The target was a sigma 54-interacting transcriptional regulator from Gammaproteobacteria, possibly a single domain of it: MPAQKVEKRAVVYGDPRTAELFQLATRVARSEATVMVTGPSGTGKEVLARYIHDHSSRAEQAFVAINCAAIPENMLEATLFGYEKGAFTGAVQGCPGKFEQAQGGTLLLDEITEMDLGLQAKLLRVLQEKEVERLGSRKMIPLDVRVIATSNRDLKKAVQDGLF

The starting binder was a nanobody: QVQLQESGGGLVQAGDSLRLSCAASGRTDSILVMGWFRQAPGKEREFVAGINLYFGITHYADFVKGRFTISRDNVKNTVYLQMNSLKPEDTAVYYCAAITLDGASGRSNEFDYWGQGTQVTVSS

The predicted pose of the binder on its target:
């Protein structure tokens, strides 16, 4: 398994209502690359994410979404990765996570900027290693999931990130 | 193996700005997150800022919000810390650190690699 250090990604930025952006999305959809869709709130990032899925090799497979802003921060990890009974206070039954629910298909991570840095590092390990471990378990579950992420990334920060 | 080299430290006046750089070398394709920490004399090392190198998402400690900005060079393995409106209490050794896929802590989400540090001194 040589050279699988960091998964290739594509970044799609702009007004998702333009024909040029959808042409780019069509090309990106044909790959298996992780996709990052950025833009201000209310610009149809979710529509573009579904378009990418619908034009991908996984179009007939599951499309599972999670809004990272809509899940309480202390429950987001358990929702994404799943858990076994007793993994934490209140874990009265085991539950598969969103990655397992999206197996063979596509997982949309909506508003990933709401995810703290430590949880983001765990997400990146899952993307690199193509496997997931439920909270409270040591069993690794192999994954075959394409990820699309969205962000309301601040345009001022993008300039300050030294793209020059 | 990853090596981190900080630069850009020095002596400045209160209210001044300073830009720190951290160049990564070695197995840089294994780096997931880069960050800045600082340690003042007699105090514990504390988190300052971090950046997810895959998605570009940034995080800041509460005490530096609005004054410091972390960024990266898209074509180099380098991250920056732009420090504005510096105060004497910002005086510390600043360390670059990385979370890697192959980190020494195994599968932990801890910063596994550290630079040697660069001194920042802010006089009143």
């Amino acid at each position: 398994m040589p050279a699988q250090k960091v998964e290739k990604r594509a970044v799609v930025y702009g007004d998702p209502r333009t024909a040029e952006l959808f042409q780019l999305a069509t090309r990106v959809a044909r790959s298996e690359a992780t996709v990052m869709v950025t833009g201000p709130s209310g610009t149809g990032k979710e529509v573009l994410a579904r378009y990418i899925h619908d034009h991908s090799s996984r179009a007939e497979q599951a499309f599972v979404a999670i809004n990272c802003a809509a899940i309480p921060e202390n429950m987001l990890e358990a929702t994404l990765f799943g858990y076994e009974k007793g993994a934490f206070t209140g874990a009265v039954q085991g539950c598969p996570g969103k990655f397992e629910q999206a197996q063979g298909g596509t997982l949309l991570l909506d508003e990933i900027t709401e995810m703290d840095l430590g949880l983001q590092a765990k997400l990146l390990r899952v993307l690199q290693e193509k496997e997931v471990e439920r909270l409270g378990s040591r069993k690794m579950i192999p994954l075959d999931v394409r990820v699309i992420a969205t962000s309301n990334r601040d345009l001022k920060k993008a300039v300050q990130d030294g793209l020059f | 193996q990853v090596q981190l080299q900080e630069s850009g430290g020095g002596l400045v006046q209160a209210g001044d700005s300073l830009r720190l750089s951290c160049a990564a070398s070695g197995r840089t394709d294994s780096i997931l997150v880069m960050g800045w920490f600082r340690q003042a004399p007699g105090k514990e090392r504390e988190f300052v800022a971090g950046i997810n190198l895959y998605f570009g998402i940034t995080h800041y400690a509460d005490f530096v919000k609005g004054r410091f900005t972390i960024s990266r060079d898209n074509v180099k393995n380098t991250v920056y810390l732009q420090m504005n409106s510096l105060k004497p209490e910002d005086t510390a050794v600043y360390y670059c650190a990385a979370i890697t896929l192959d980190g020494a802590s195994g599968r932990s989400n801890e910063f596994d690699y550290w630079g040697q540090g660069t001194q920042v001194t802010v006089s009143s």

The site was largely helical, running from the target's I112 to Q128, with strand residue M36 and loop residues such as R153 alongside. Numbering is sequential along each chain, with no antibody scheme. All structures and binding effects here were computed, and none was tested experimentally. Each round swapped binder residues in the best design so far, the reference.

Taken together, G50->A + G56->P + L101->V was predicted to bind about as tightly as the reference. In CDR2, A50 settled against the target's L117, and P56 reached its M36, L163 and F164, with a backbone hydrogen bond to R153. In CDR3, V101 lost the backbone bond to target R125, and R107 lost its salt bridges to target E129 and E131. Gains and losses perhaps cancelled, and the starting design stayed.

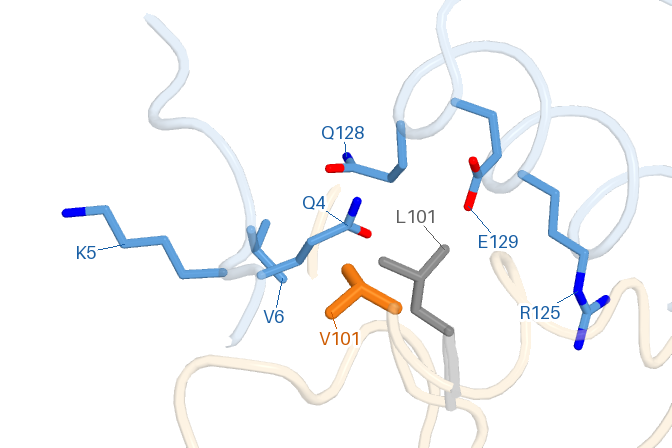
L101->V near target Q4, R125 and Q128, with the old side chain gray, the new one orange and target residues blue. Throughout, dashed lines are the polar contacts of just the one model drawn; the text follows the consensus of the predictions, so the two can differ.

For F55->Y, predicted binding was weaker. F55, in CDR2, sat in a mostly nonpolar pocket lined by the target's T34, M36, I112, L124, L127 and A149. The variant could not be placed reliably, but burying a hydroxyl there would plausibly be costly.

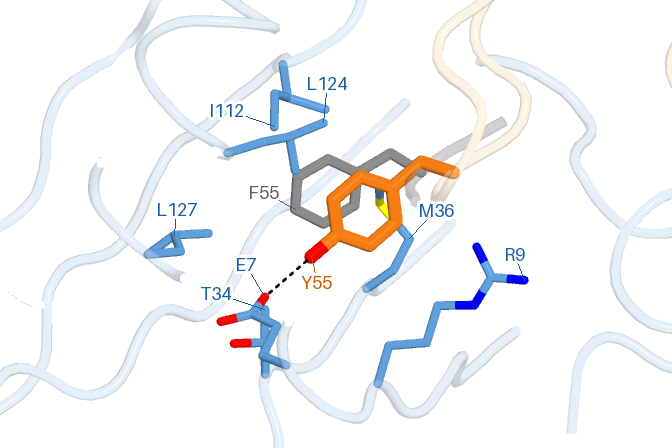
F55->Y among target M36, I112, L124 and L127.

It would seem that F55->S + G56->K + L101->W left predicted affinity far lower. No dependable pose emerged. Serine would leave the pocket largely empty and lysine would bring a positive charge near target R153, though no single swap could be blamed.

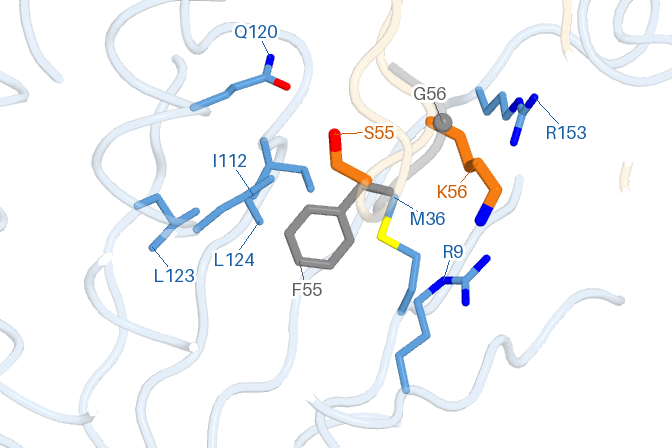
F55->S + G56->K laid onto the earlier pose, near target M36, L124 and R153.

Taken alone, G50->R was predicted to bind less tightly. The glycine only grazed target L117. The variant's pose was uncertain, but a long, charged side chain probably suited that leucine poorly.

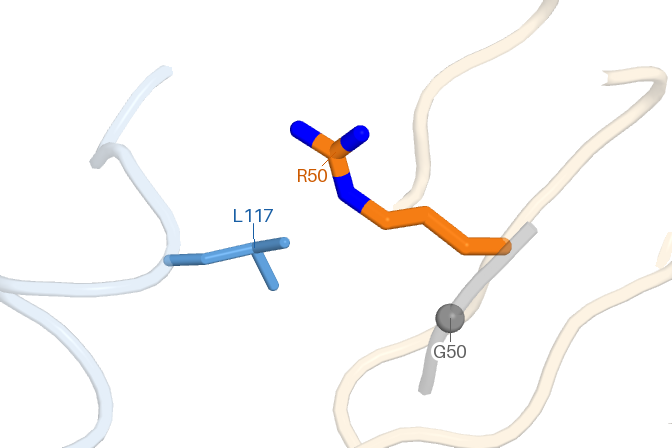
G50->R beside target L117.

With H59->Y + I99->F + L101->V, computed binding was far weaker, and the complex was poorly defined. H59 in CDR2 had hydrogen-bonded to the target backbone at M115 and L117, while I99 in CDR3 rested on target A121. Larger rings might have disturbed either spot, but the effects were inseparable.

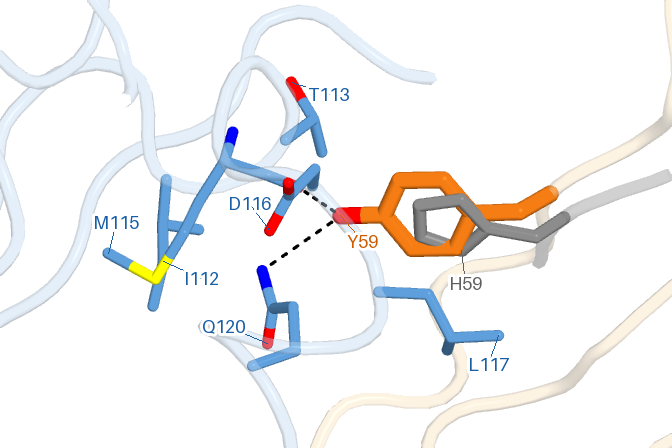
H59->Y near target M115, D116 and L117.

N109->G appeared to raise predicted affinity, and it became the reference. This CDR3 asparagine had lain against target K122 and hydrogen-bonded to R125, whereas glycine merely brushed G118 and K122. The binder's L32 gained target A121, but F55 lost L127 and R107 again lost its salt bridges. The contacts hardly explained the gain; perhaps glycine let the loop settle more comfortably.

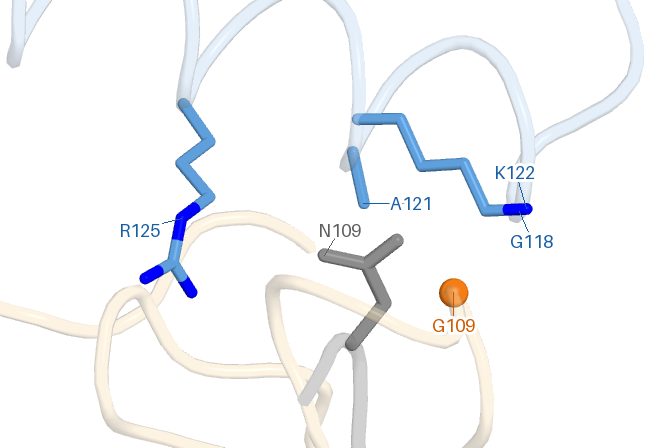
N109->G near target G118, K122 and R125.

On its own, L53->N was expected to bind less tightly than this new reference. Neither residue made steady contact with the target, but neighboring Y54 lost its packing on target E7, suggesting an indirect effect on CDR2.

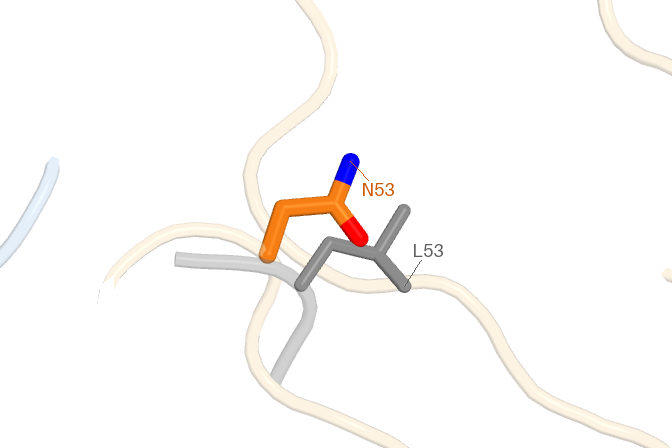
L53->N, with no target residue close enough to draw.

For Y54->I, modeled binding was far weaker. The tyrosine had spread across the target's E7, R9, T34 and L124, its backbone hydrogen-bonding to R9. The variant found no convincing pose, so isoleucine apparently could not replace the ring here.

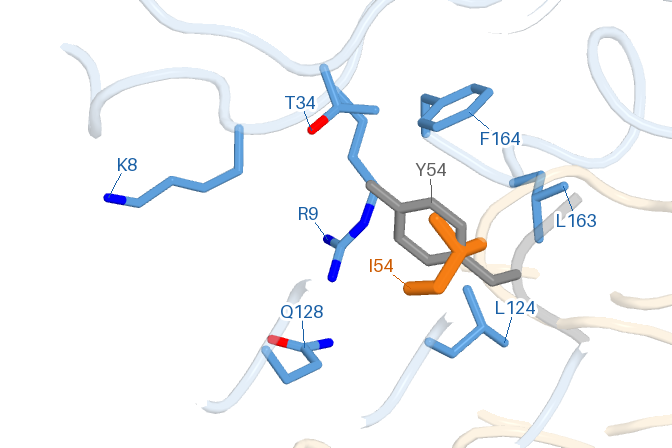
Y54->I near target R9, T34 and L124.

It would seem that Y54->E left predicted affinity lower. Glutamate kept the backbone bond to target R9 and the contact with L124, but gave up the packing on E7, R9 and T34. It formed no salt bridge with R9 that might have compensated.

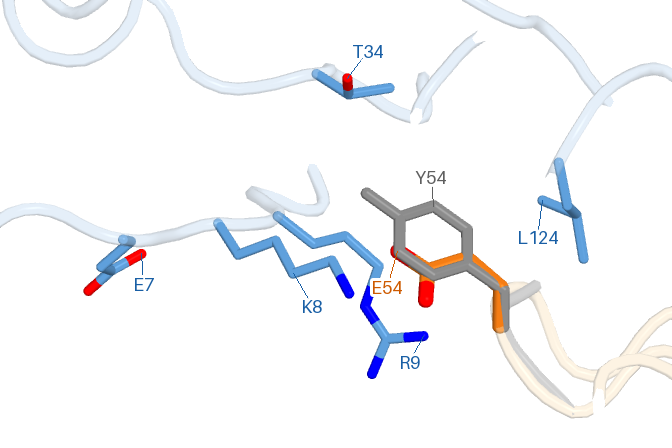
Y54->E near target E7, R9 and L124.

In combination, Y54->E + L101->W + G109->Q was predicted to bind far less tightly, and the model could not dock the variant with confidence. Y54->E alone had cost less, so the CDR3 swaps, both adding bulk near the target's helix, probably deepened the loss.

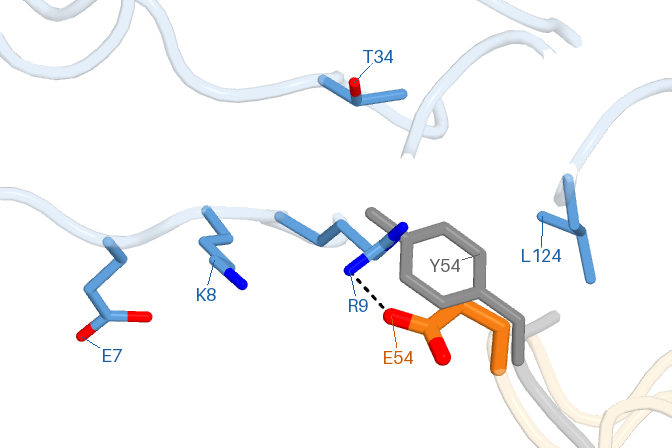
Y54->E from the combined variant, near target R9, T34 and L124.

For L101->W by itself, predicted binding was far weaker. Leucine had fitted against target R125 and Q128 while its backbone bonded to R125. There was no trustworthy new pose, but the indole was probably too large, which could also have hurt both earlier combinations containing it.

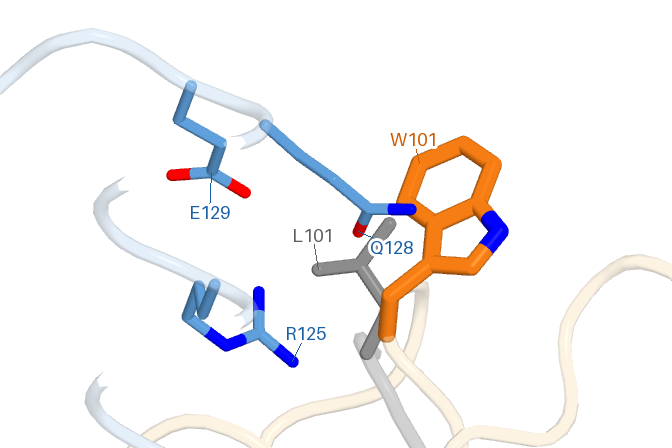
L101->W near target R125, Q128 and E129.

T58->S seemed to lower computed affinity. Threonine had only skimmed target R153, and serine gained a backbone hydrogen bond to it, so the contacts did not account for the loss. The branched side chain may have helped hold CDR2 in shape.

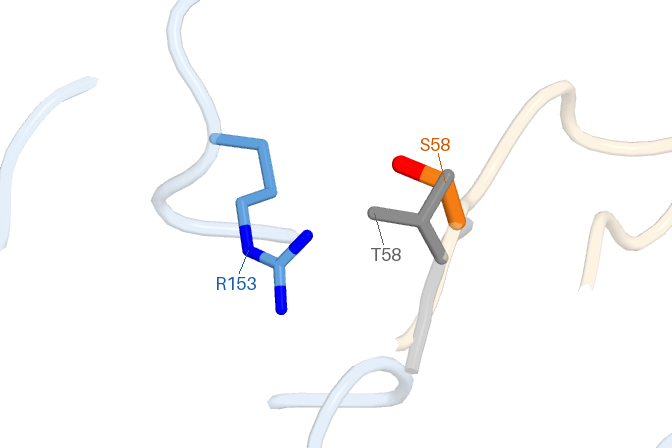
T58->S beside target R153.

Taken alone, I57->V was expected to bind far less tightly. This CDR2 isoleucine nestled against the target's I112, T113 and Q120. Removing just one carbon left the pose unresolved, which suggested that the fit depended on isoleucine's full reach.

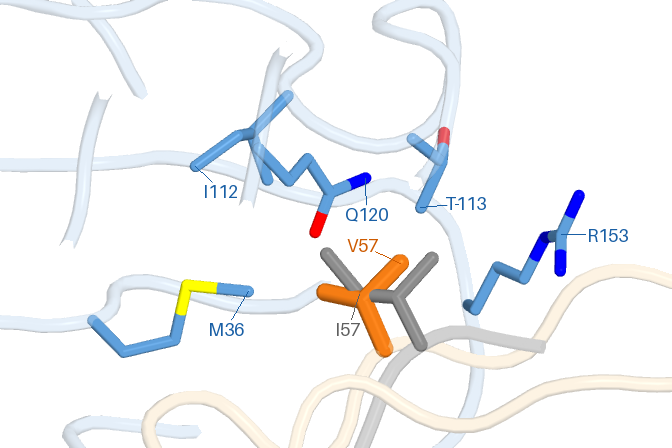
I57->V near target I112, T113 and Q120.

With L32->R + V33->P + F55->V, modeled binding was far weaker, with no credible pose. In CDR1, L32 and V33 had covered the target's L117, A121 and L124. Added charge, a constrained backbone and an underfilled pocket at binder position 55 were all possible causes.

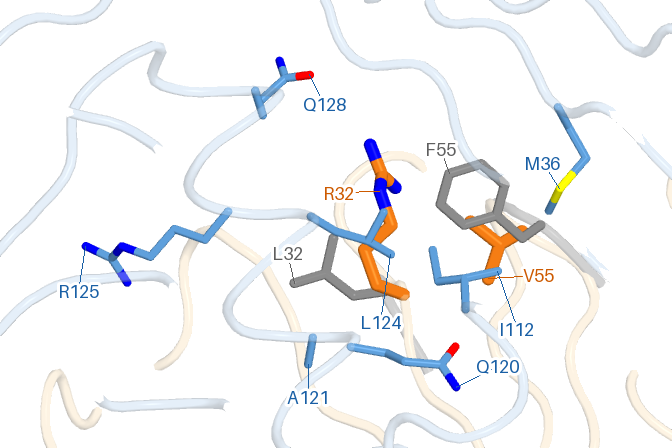
F55->V + L32->R laid onto the earlier pose, near target M36, A121 and L124.

It would seem that Y54->I + F55->W + A104->P left predicted affinity higher, and all were carried forward. W55 kept the target's M36, I112 and L124, gave up T34, and added R9, L123 and L127. I54 touched R9 and L124, while position 104 in CDR3 made no steady contact before or after. The binder's H59 gained a hydrogen bond to the backbone of target T113, although V33 lost A121 and I57 lost I112.

Y54->I had been very damaging alone, so its effect depended on its partners. Fuller packing by tryptophan may have made the tyrosine dispensable, but neither F55->W nor A104->P was tried separately.

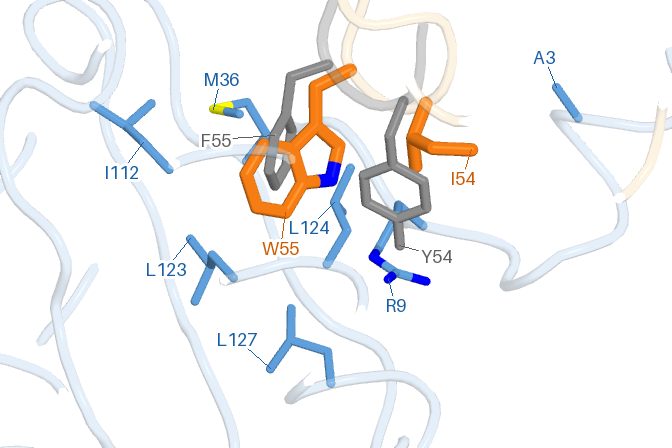
F55->W + Y54->I near target R9, M36, L123, L124 and L127.

By itself, L32->E was predicted to bind far less tightly than the updated reference. Leucine had lain on target A121 and L124. The variant's placement was unreliable, but a carboxylate would be poorly accommodated on that nonpolar patch.

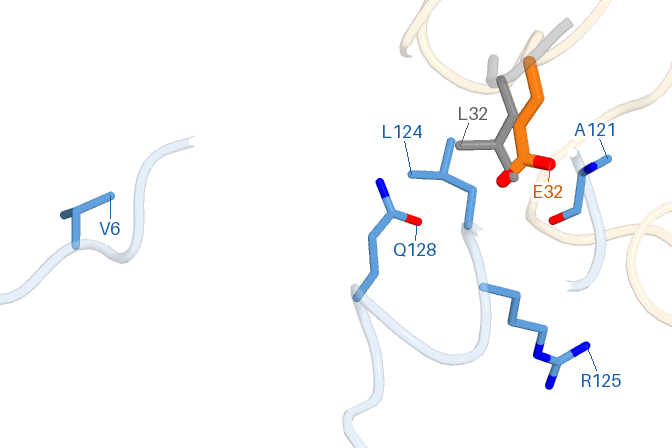
L32->E near target A121, L124 and R125.

For F111->Y, predicted binding was stronger, and the swap was kept. Neither ring at this CDR3 position had lasting contact with the target, so the interface offered no explanation. The hydroxyl might have steadied the binder's own loop.

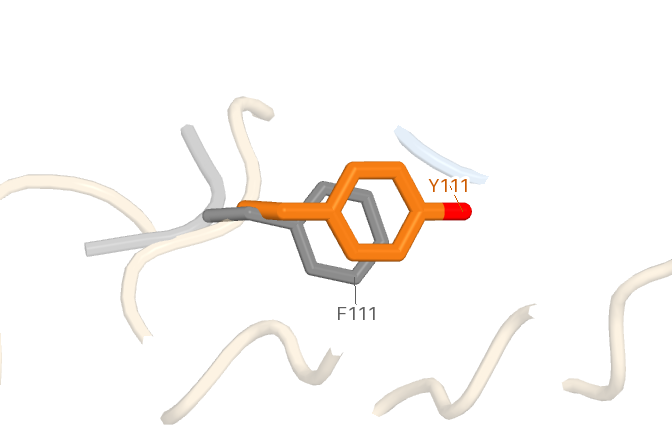
F111->Y, with no target residue within drawing range.

I57->R appeared to leave predicted affinity far lower, without a well-defined complex. Arginine would put a long, charged chain into the close fit by target T113 and Q120, not far from R153. As with valine, a mismatch in shape seemed likely.

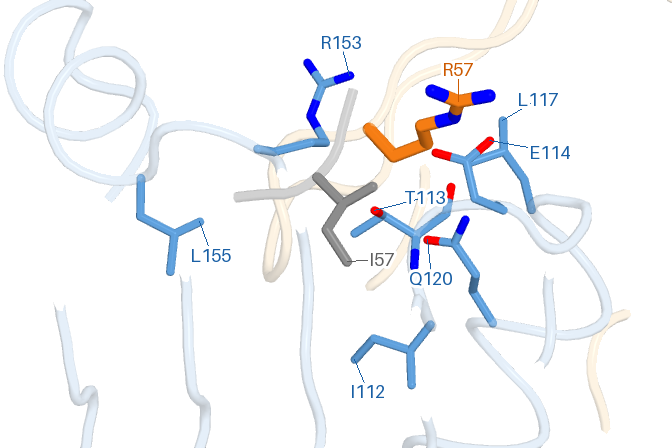
I57->R near target T113, Q120 and R153.

The best design overall carried Y54->I + F55->W + A104->P + N109->G + F111->Y. It had a confidently modeled interface and was predicted to bind far better than the starting nanobody: QVQLQESGGGLVQAGDSLRLSCAASGRTDSILVMGWFRQAPGKEREFVAGINLIWGITHYADFVKGRFTISRDNVKNTVYLQMNSLKPEDTAVYYCAAITLDGPSGRSGEYDYWGQGTQVTVSS

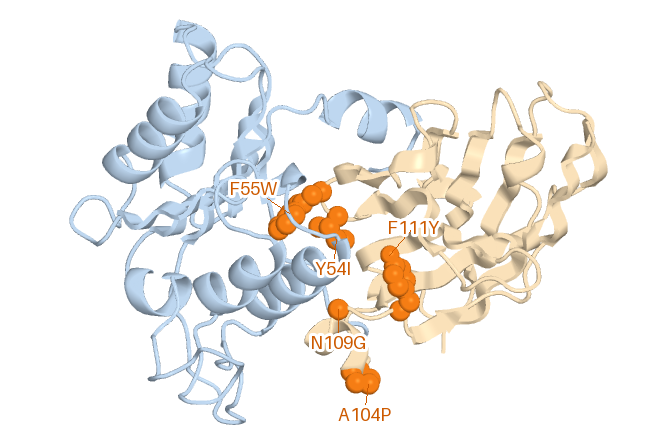
The final complex, with the target pale blue, the binder pale orange and side chains that differ from the start as orange spheres.

The predictions favored a nonpolar core built on CDR2. Binder position 55 needed a large aromatic without a hydroxyl for the target's M36, I112, L123, L124 and L127, and position 57 needed isoleucine against I112, T113 and Q120. L32, V33 and I99 covered the target's helical face at L117, A121 and L124, and leucine suited position 101 against R125 and Q128. Around that core, the final model had hydrogen bonds from N52 to target Q120 and from H59 to the backbone of T113 and M115, plus a salt bridge from R107 to target E133.

The models also preferred glycine at binder position 109 and tyrosine at 111, and accepted isoleucine at 54 only in the company of W55 and P104. They disfavored charged swaps at 32, 50, 54 and 57, tryptophan at 101, and even the modest changes I57->V, T58->S and L53->N.